Designing a nanobody against ThiS

The target is the thiamine biosynthesis protein ThiS from a Gemmatimonadota bacterium.

Target sequence: MTPNLIPIFVNGRPLRVTSGRSLAQSLGDHDPDLLALLLGGSIATDARGLPVDADAPVTAGAIYRVQRTARTEESTDA

Starting nanobody, numbered sequentially along the chain: QVQLQESGGGLVQAGGSLRVSCAASGRSLSGYFVAWFRQAPGKEREFLAAMSYNGKTRYGDSVRGRFTISRDYAKNSVDLQLDGLRPEDTAVYYCAAVDNGGDGTSPGLSVYWGQGTQVTVSS

Modelled complex:
């Protein structure tokens, strides 16, 4: 195993990613299809369903979900 | 810090071709995941193509077979060749890039966007 690899989960799929990288960087290495969705406006959330910053470093053992589209029209005060 | 520039947009007749380019000022995008999108007025942003760090490519369904993403080593750019253009391809074309974090550390932003280049296809 390469030093500094940490586990994360994205849409139920386990990934071994370099510590210190963001979610976007990690997906660029490991799941470029999901990165394309994220860049295309899909929302990434953590295990609590809260939005995560694709530029923020990932956390060991973190569970992420990348949704199909941005929720701006669906996430209004209604 | 990286700032992306798109270029190569313009006016072209239906059935024609155009090449759009995405470059960082004065540097290669070879260590970057690069993706192309487009957005026409009143429509959602649409994924077109991506090139991963290792050169693997992926295409959106609506453009598969017509658009080709490639790296231009002479211009240090990632280009999208637009062939068989149709009026419905009229849109602003955007690129985005994500660096790979170098040797495993990269402070600051990881995702960069260009400002877009207009492609207009006349019938």
């Amino acid at each position: 195993m390469t030093p500094n690899l940490i586990p994360i989960f994205v849409n139920g799929r386990p990934l071994r990613v370099t510590s210190g990288r963001s979610l976007a960087q990690s997906l660029g290495d490991h799941d470029p299809d999901l990165l394309a969705l994220l860049l295309g406006g899909s929302i990434a959330t953590d295990a609590r369903g809260l939005p995560v910053d694709a530029d923020a470093p990932v956390t060991a053992g973190a569970i992420y979900r990348v949704q199909r589209t941005a929720r701006t029209e669906e996430s209004t005060d209604a | 810090q990286v700032q992306l520039q798109e270029s190569g947009g313009g006016l072209v007749q239906a059935g024609g071709s155009l090449r759009v380019s995405c470059a960082a000022s004065g540097r290669s995008l070879s260590g970057y995941f690069v993706a192309w999108f487009r957005q026409a007025p009143g429509k959602e942003r649409e994924f077109l193509a991506a090139m991963s760090y290792n050169g693997k490519t992926r295409y959106g369904d609506s453009v598969r077979g017509r658009f080709t993403i490639s790296r231009d080593y002479a211009k240090n750019s990632v280009d999208l060749q637009l062939d068989g253009l149709r009026p419905e391809d009229t849109a602003v074309y955007y690129c985005a890039a994500v660096d790979n974090g170098g040797d495993g550390t990269s402070p600051g932003l990881s995702v960069y966007w260009g400002q877009g280049t207009q492609v207009t296809v006349s019938s």

All structures and binding effects here are computed estimates that experiments would have to confirm.

What does V98N+D99E+L109I do to the starting nanobody?

Prediction: The effect is strongly negative, and no reliable binding arrangement emerges. Originally, V98 rests against target A24, Q25, L35 and L39, D99 hydrogen-bonds to target Q25, and L109 touches target D55. Polar asparagine may suit valine's largely greasy surroundings poorly.

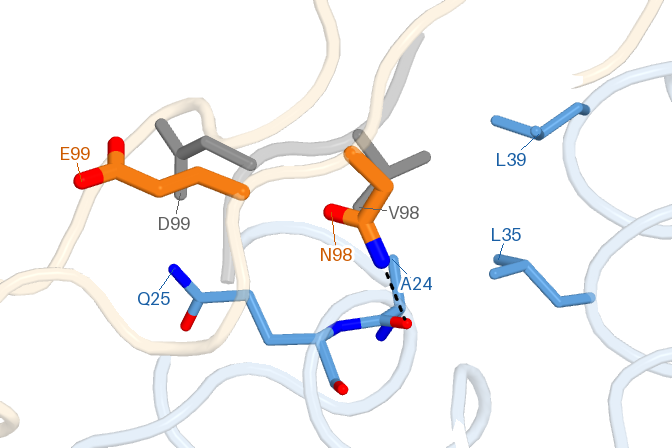
V98N+D99E near target A24, Q25, L35 and L39, with old side chains gray, new ones orange and target residues blue. Here and below, any dashes link polar atoms that lie close in one sampled model; a bond that most other predictions lack is treated as absent in the text.

How does the starting design respond to Y53P+V98N?

Prediction: The pair is very damaging, again leaving the placement uncertain. Proline cannot reproduce Y53's hydrogen bond to the target Q25 backbone, and it restricts the CDR2 loop. V98N recurs, which makes it suspect without isolating it.

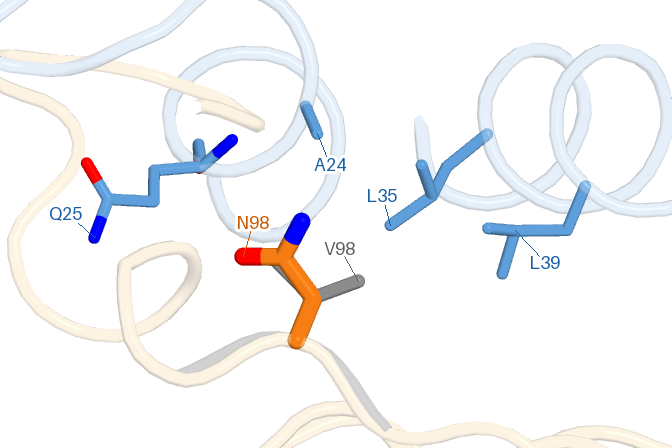
V98N laid onto the earlier pose, beside target A24, Q25, L35 and L39.

What about Y53W+R58P?

Prediction: The effect is negative. W53 still covers target G28 and D29, but hydrogen-bonds to D29 instead of the Q25 backbone. P58 touches target P32 and D33 without arginine's salt bridge to D33, a plausible cost.

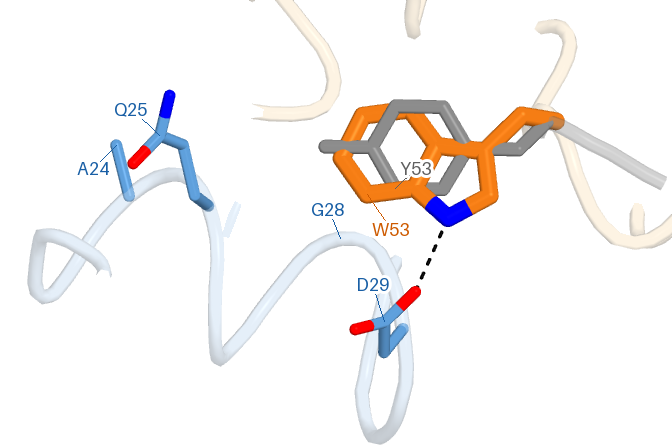
Y53W beside target A24, Q25, G28 and D29.

How does D99Y+N100D+G101S+L109F fare?

Prediction: These CDR3 swaps are highly damaging, and the complex cannot be placed reliably. The original D99 and the N100 backbone hydrogen-bond to target Q25 and R21, respectively. Replacing them along with flexible G101 may distort the loop.

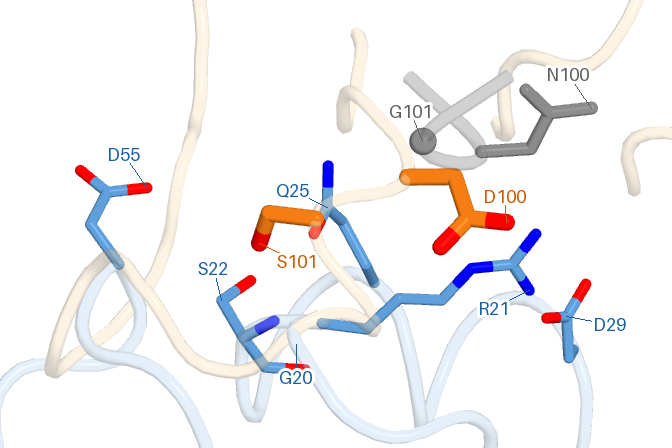
N100D+G101S laid onto the earlier pose, near target R21, S22 and Q25.

What follows from Y53H+V111T?

Prediction: The pair is advantageous and gives the best design so far. H53 hydrogen-bonds to target D29, replacing tyrosine's contacts. T111 gives up valine's packing against target L39 but keeps the backbone bond to target D55 and adds a second hydrogen bond there. Threonine resembles valine in shape while offering a hydroxyl, a natural partner for aspartate.

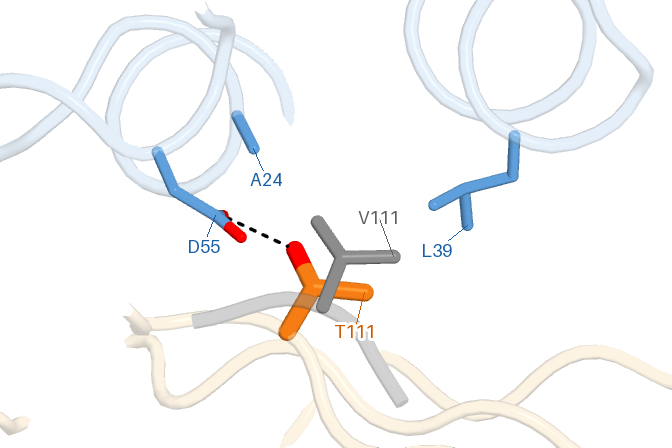
V111T beside target A24, L39 and D55.

What happens on adding G102D+G104Y+L109H+S110D?

Prediction: The effect is negative. S110 had hydrogen-bonded to target S22 and D55; D110 loses those bonds and brings a negative charge near D55. Repulsion may outweigh Y104's new contacts with target M1, P3 and T18, while H109 only grazes the surface.

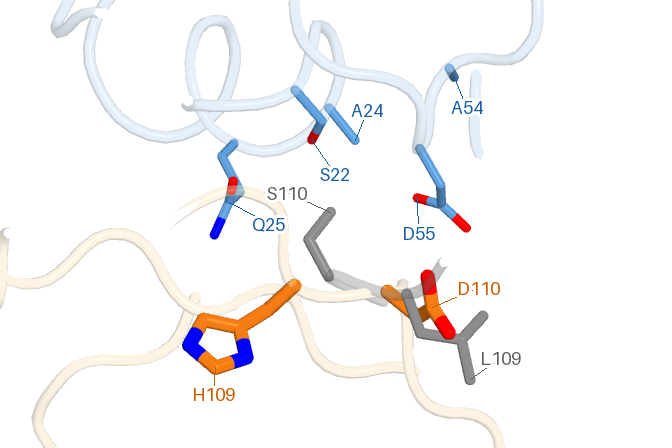
S110D+L109H near target S22, Q25 and D55.

And F33Y+S52Q+H53T+G102R?

Prediction: Together they are advantageous and are carried forward. Y33 keeps phenylalanine's contacts with target P32, L35 and L39, and Q52 leans more firmly on P32. T53 loses the bond to target D29 in this model, and R102 finds no steady partner. The binder also shifts, so no single swap can be credited.

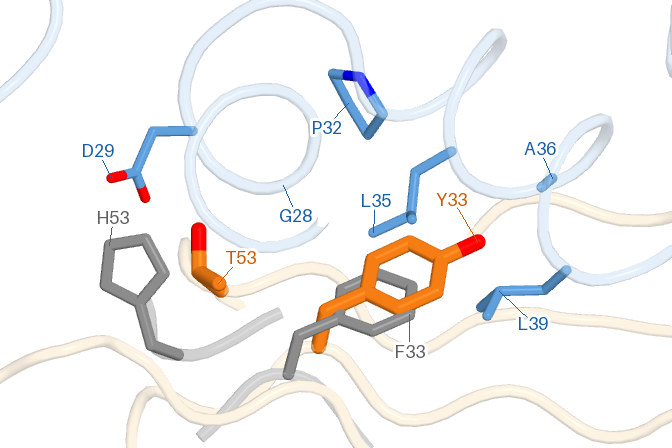
F33Y+H53T near target G28, D29, P32, L35 and L39.

What comes of Y32W+R58K?

Prediction: The effect is positive, making this the best design so far. K58 preserves arginine's salt bridge to target D33, and neither aromatic at binder position 32 touches the target steadily. The contacts leave the gain unexplained.

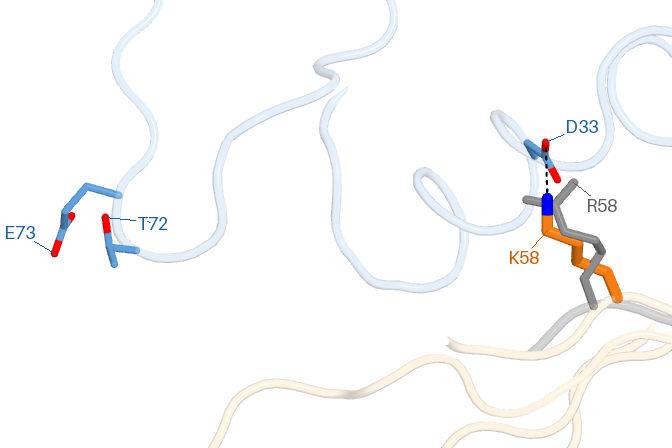
R58K with target D33, T72 and E73.

How does L29I+A96V+L109V compare?

Prediction: This set is advantageous and is kept. V96 presses against target L39, which alanine only brushed, perhaps filling out the hydrophobic interface. I29 stays off the target and V109 skims target D55. Elsewhere, binder T105 gains a hydrogen bond to target Q25, while V98 loses touch with target L35.

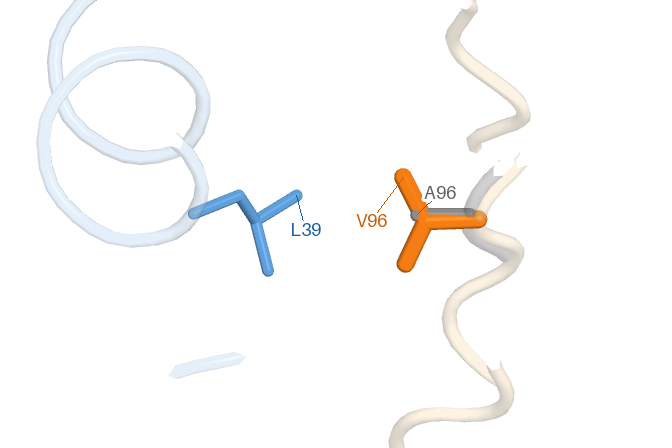
A96V beside target L39.

What does D99S+G108A+S110Q+T111L bring?

Prediction: A large negative effect. S99 retains the backbone bond to target Q25, but Q110 and L111 lose every hydrogen bond their predecessors made to target S22 and D55. T105 also releases Q25. Leucine's added packing against target L39 apparently cannot replace this polar network.

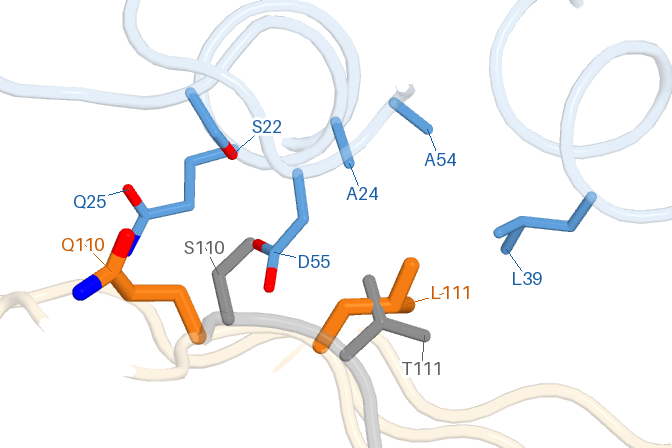
S110Q+T111L near target S22, Q25, L39 and D55.

What if the best design so far takes D99L+G101W?

Prediction: The result is severely damaging, with no dependable complex. D99's backbone had bonded to target Q25, and G101 lay lightly against target R21 and Q25. Two larger hydrophobic side chains may crowd this polar edge or reshape the loop.

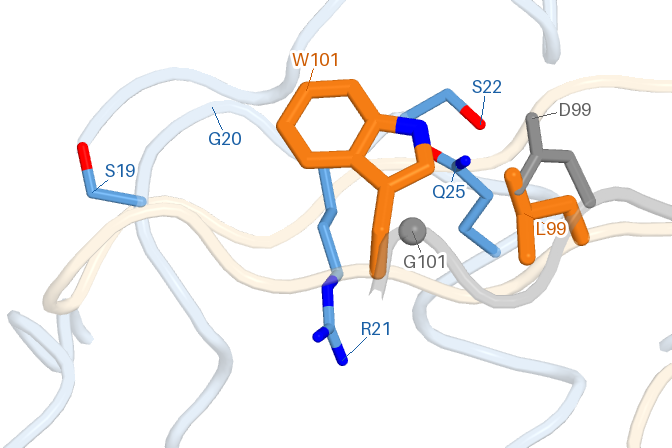
G101W+D99L laid onto the earlier pose, near target R21, S22 and Q25.

How does Y33I+R102T turn out?

Prediction: Its effect is strongly negative. I33 touches target G28 instead of P32, L35 and L39, suggesting that it cannot cover the patch as a ring does. R102, which by now forms a salt bridge with target D29 despite lying near positive R21, gives way to a threonine with no steady contact. T105 also loses its bond to target Q25.

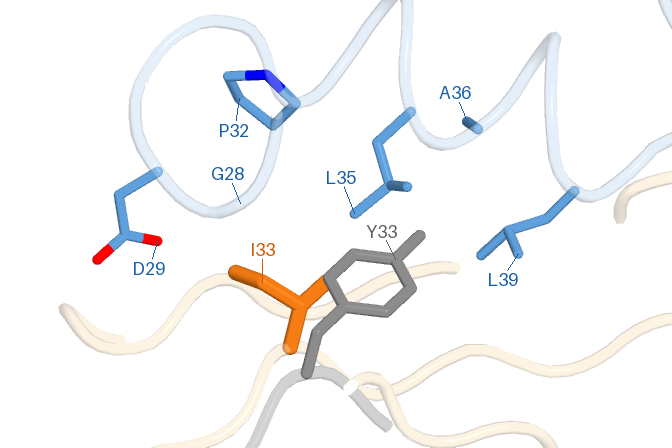
Y33I near target G28, P32, L35 and L39.

What is the effect of Y33W+T111L?

Prediction: It is very damaging. W33 contacts target L35, A36 and L39 but leaves P32. L111 keeps the backbone bond to target D55, yet has no hydroxyl for the second. Binder T53, bonded to target D29 in the best design so far, also lets go. Either swap could be responsible.

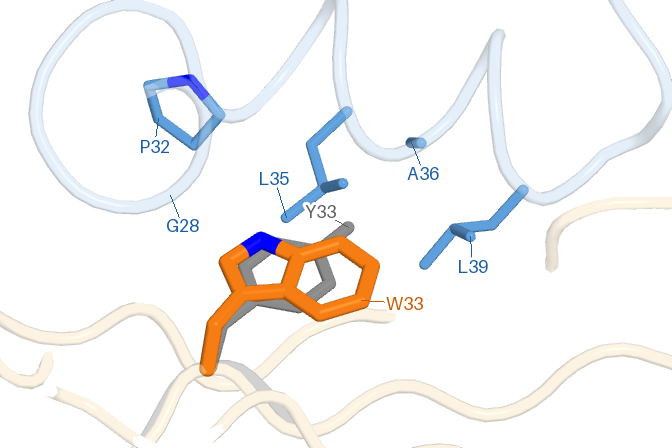
Y33W beside target P32, L35, A36 and L39.

And Y33F+G101S+T111H?

Prediction: The effect is sharply negative. F33 contacts the same target residues as tyrosine, while H111 keeps one hydrogen bond to target D55 but loses the backbone bond. Binder N100 gains a bond to target R21, but T53 and T105 lose theirs to target D29 and Q25. Bulkier residues at 101 and 111 may unsettle CDR3.

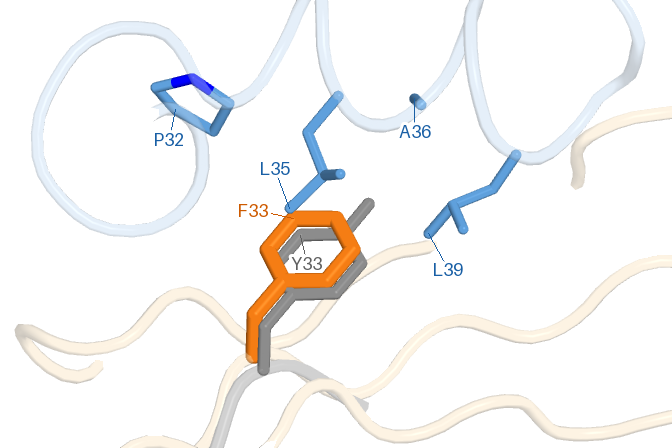
Y33F beside target P32, L35, A36 and L39.

Where does W32Y+T53Y+T105N+V109W lead?

Prediction: It is heavily damaging. Y53 lies against target G28 and D29 without threonine's hydrogen bond, N105 loses the bond to target Q25, and Y32 and W109 make no steady contact. Binder S110 also loses its backbone bond to target D55. These lost polar links are a likely cause.

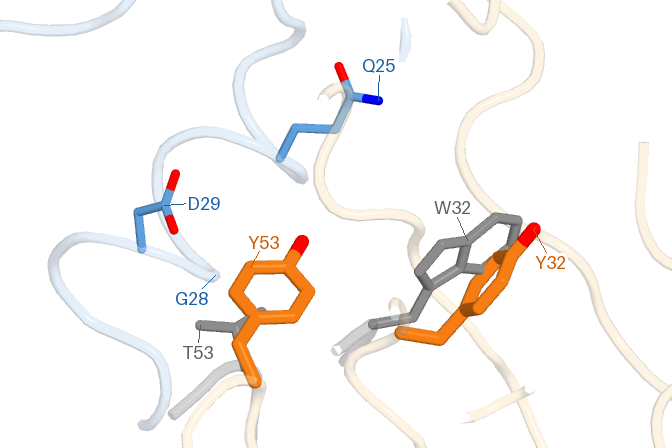
T53Y+W32Y with target Q25, G28 and D29.

What does Y33R+T105V do?

Prediction: The effect is strongly negative, and the binder's position becomes uncertain. Arginine introduces a charge where Y33 met hydrophobic target P32, L35 and L39, and valine lacks the hydroxyl that T105 could offer target Q25.

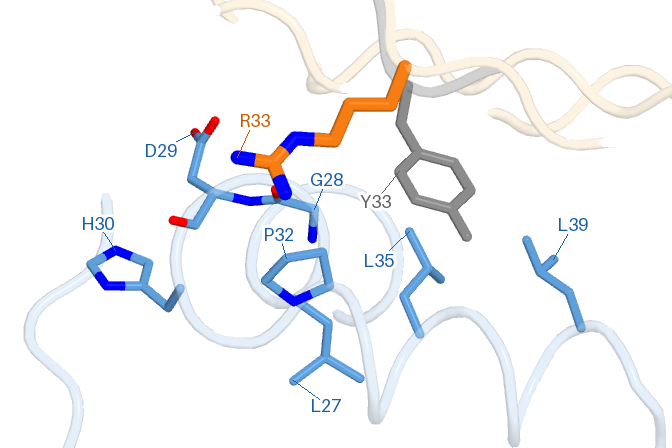
Y33R laid onto the earlier pose, near target D29, P32, L35 and L39.

The best design overall carries L29I+Y32W+F33Y+S52Q+Y53T+R58K+A96V+G102R+L109V+V111T. It is predicted to be far better than the start, with a confidently modelled interface.

Final sequence: QVQLQESGGGLVQAGGSLRVSCAASGRSISGWYVAWFRQAPGKEREFLAAMQTNGKTKYGDSVRGRFTISRDYAKNSVDLQLDGLRPEDTAVYYCVAVDNGRDGTSPGVSTYWGQGTQVTVSS

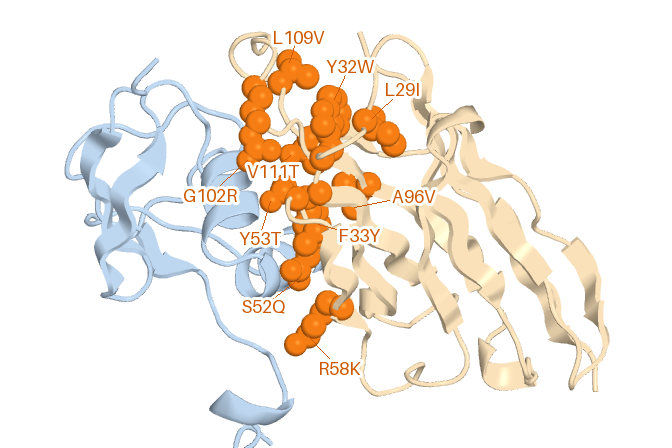
The final complex, with the target pale blue, the binder pale orange and side chains that differ from the start as orange spheres.

What does this target want from a binder?

The predictions favor hydrophobic cover for target P32, L35, A36 and L39, supplied by binder Y33, V96 and framework F37, F47 and W113, with V98 against target A24 and Q25. Around this they favor small hydroxyl side chains: binder T53 for target D29, T105 for Q25, S110 for S22 and D55, and T111 for D55. Positive binder residues suit the target's aspartates, with K58 at D33 and R102 at D29.

The predictions disfavor designs that put a negative charge near target D55, enlarge binder residues 110 or 111, remove the ring at 33, place asparagine at 98, or replace D99 or G101. Because swaps always came in groups, each individual preference remains an inference.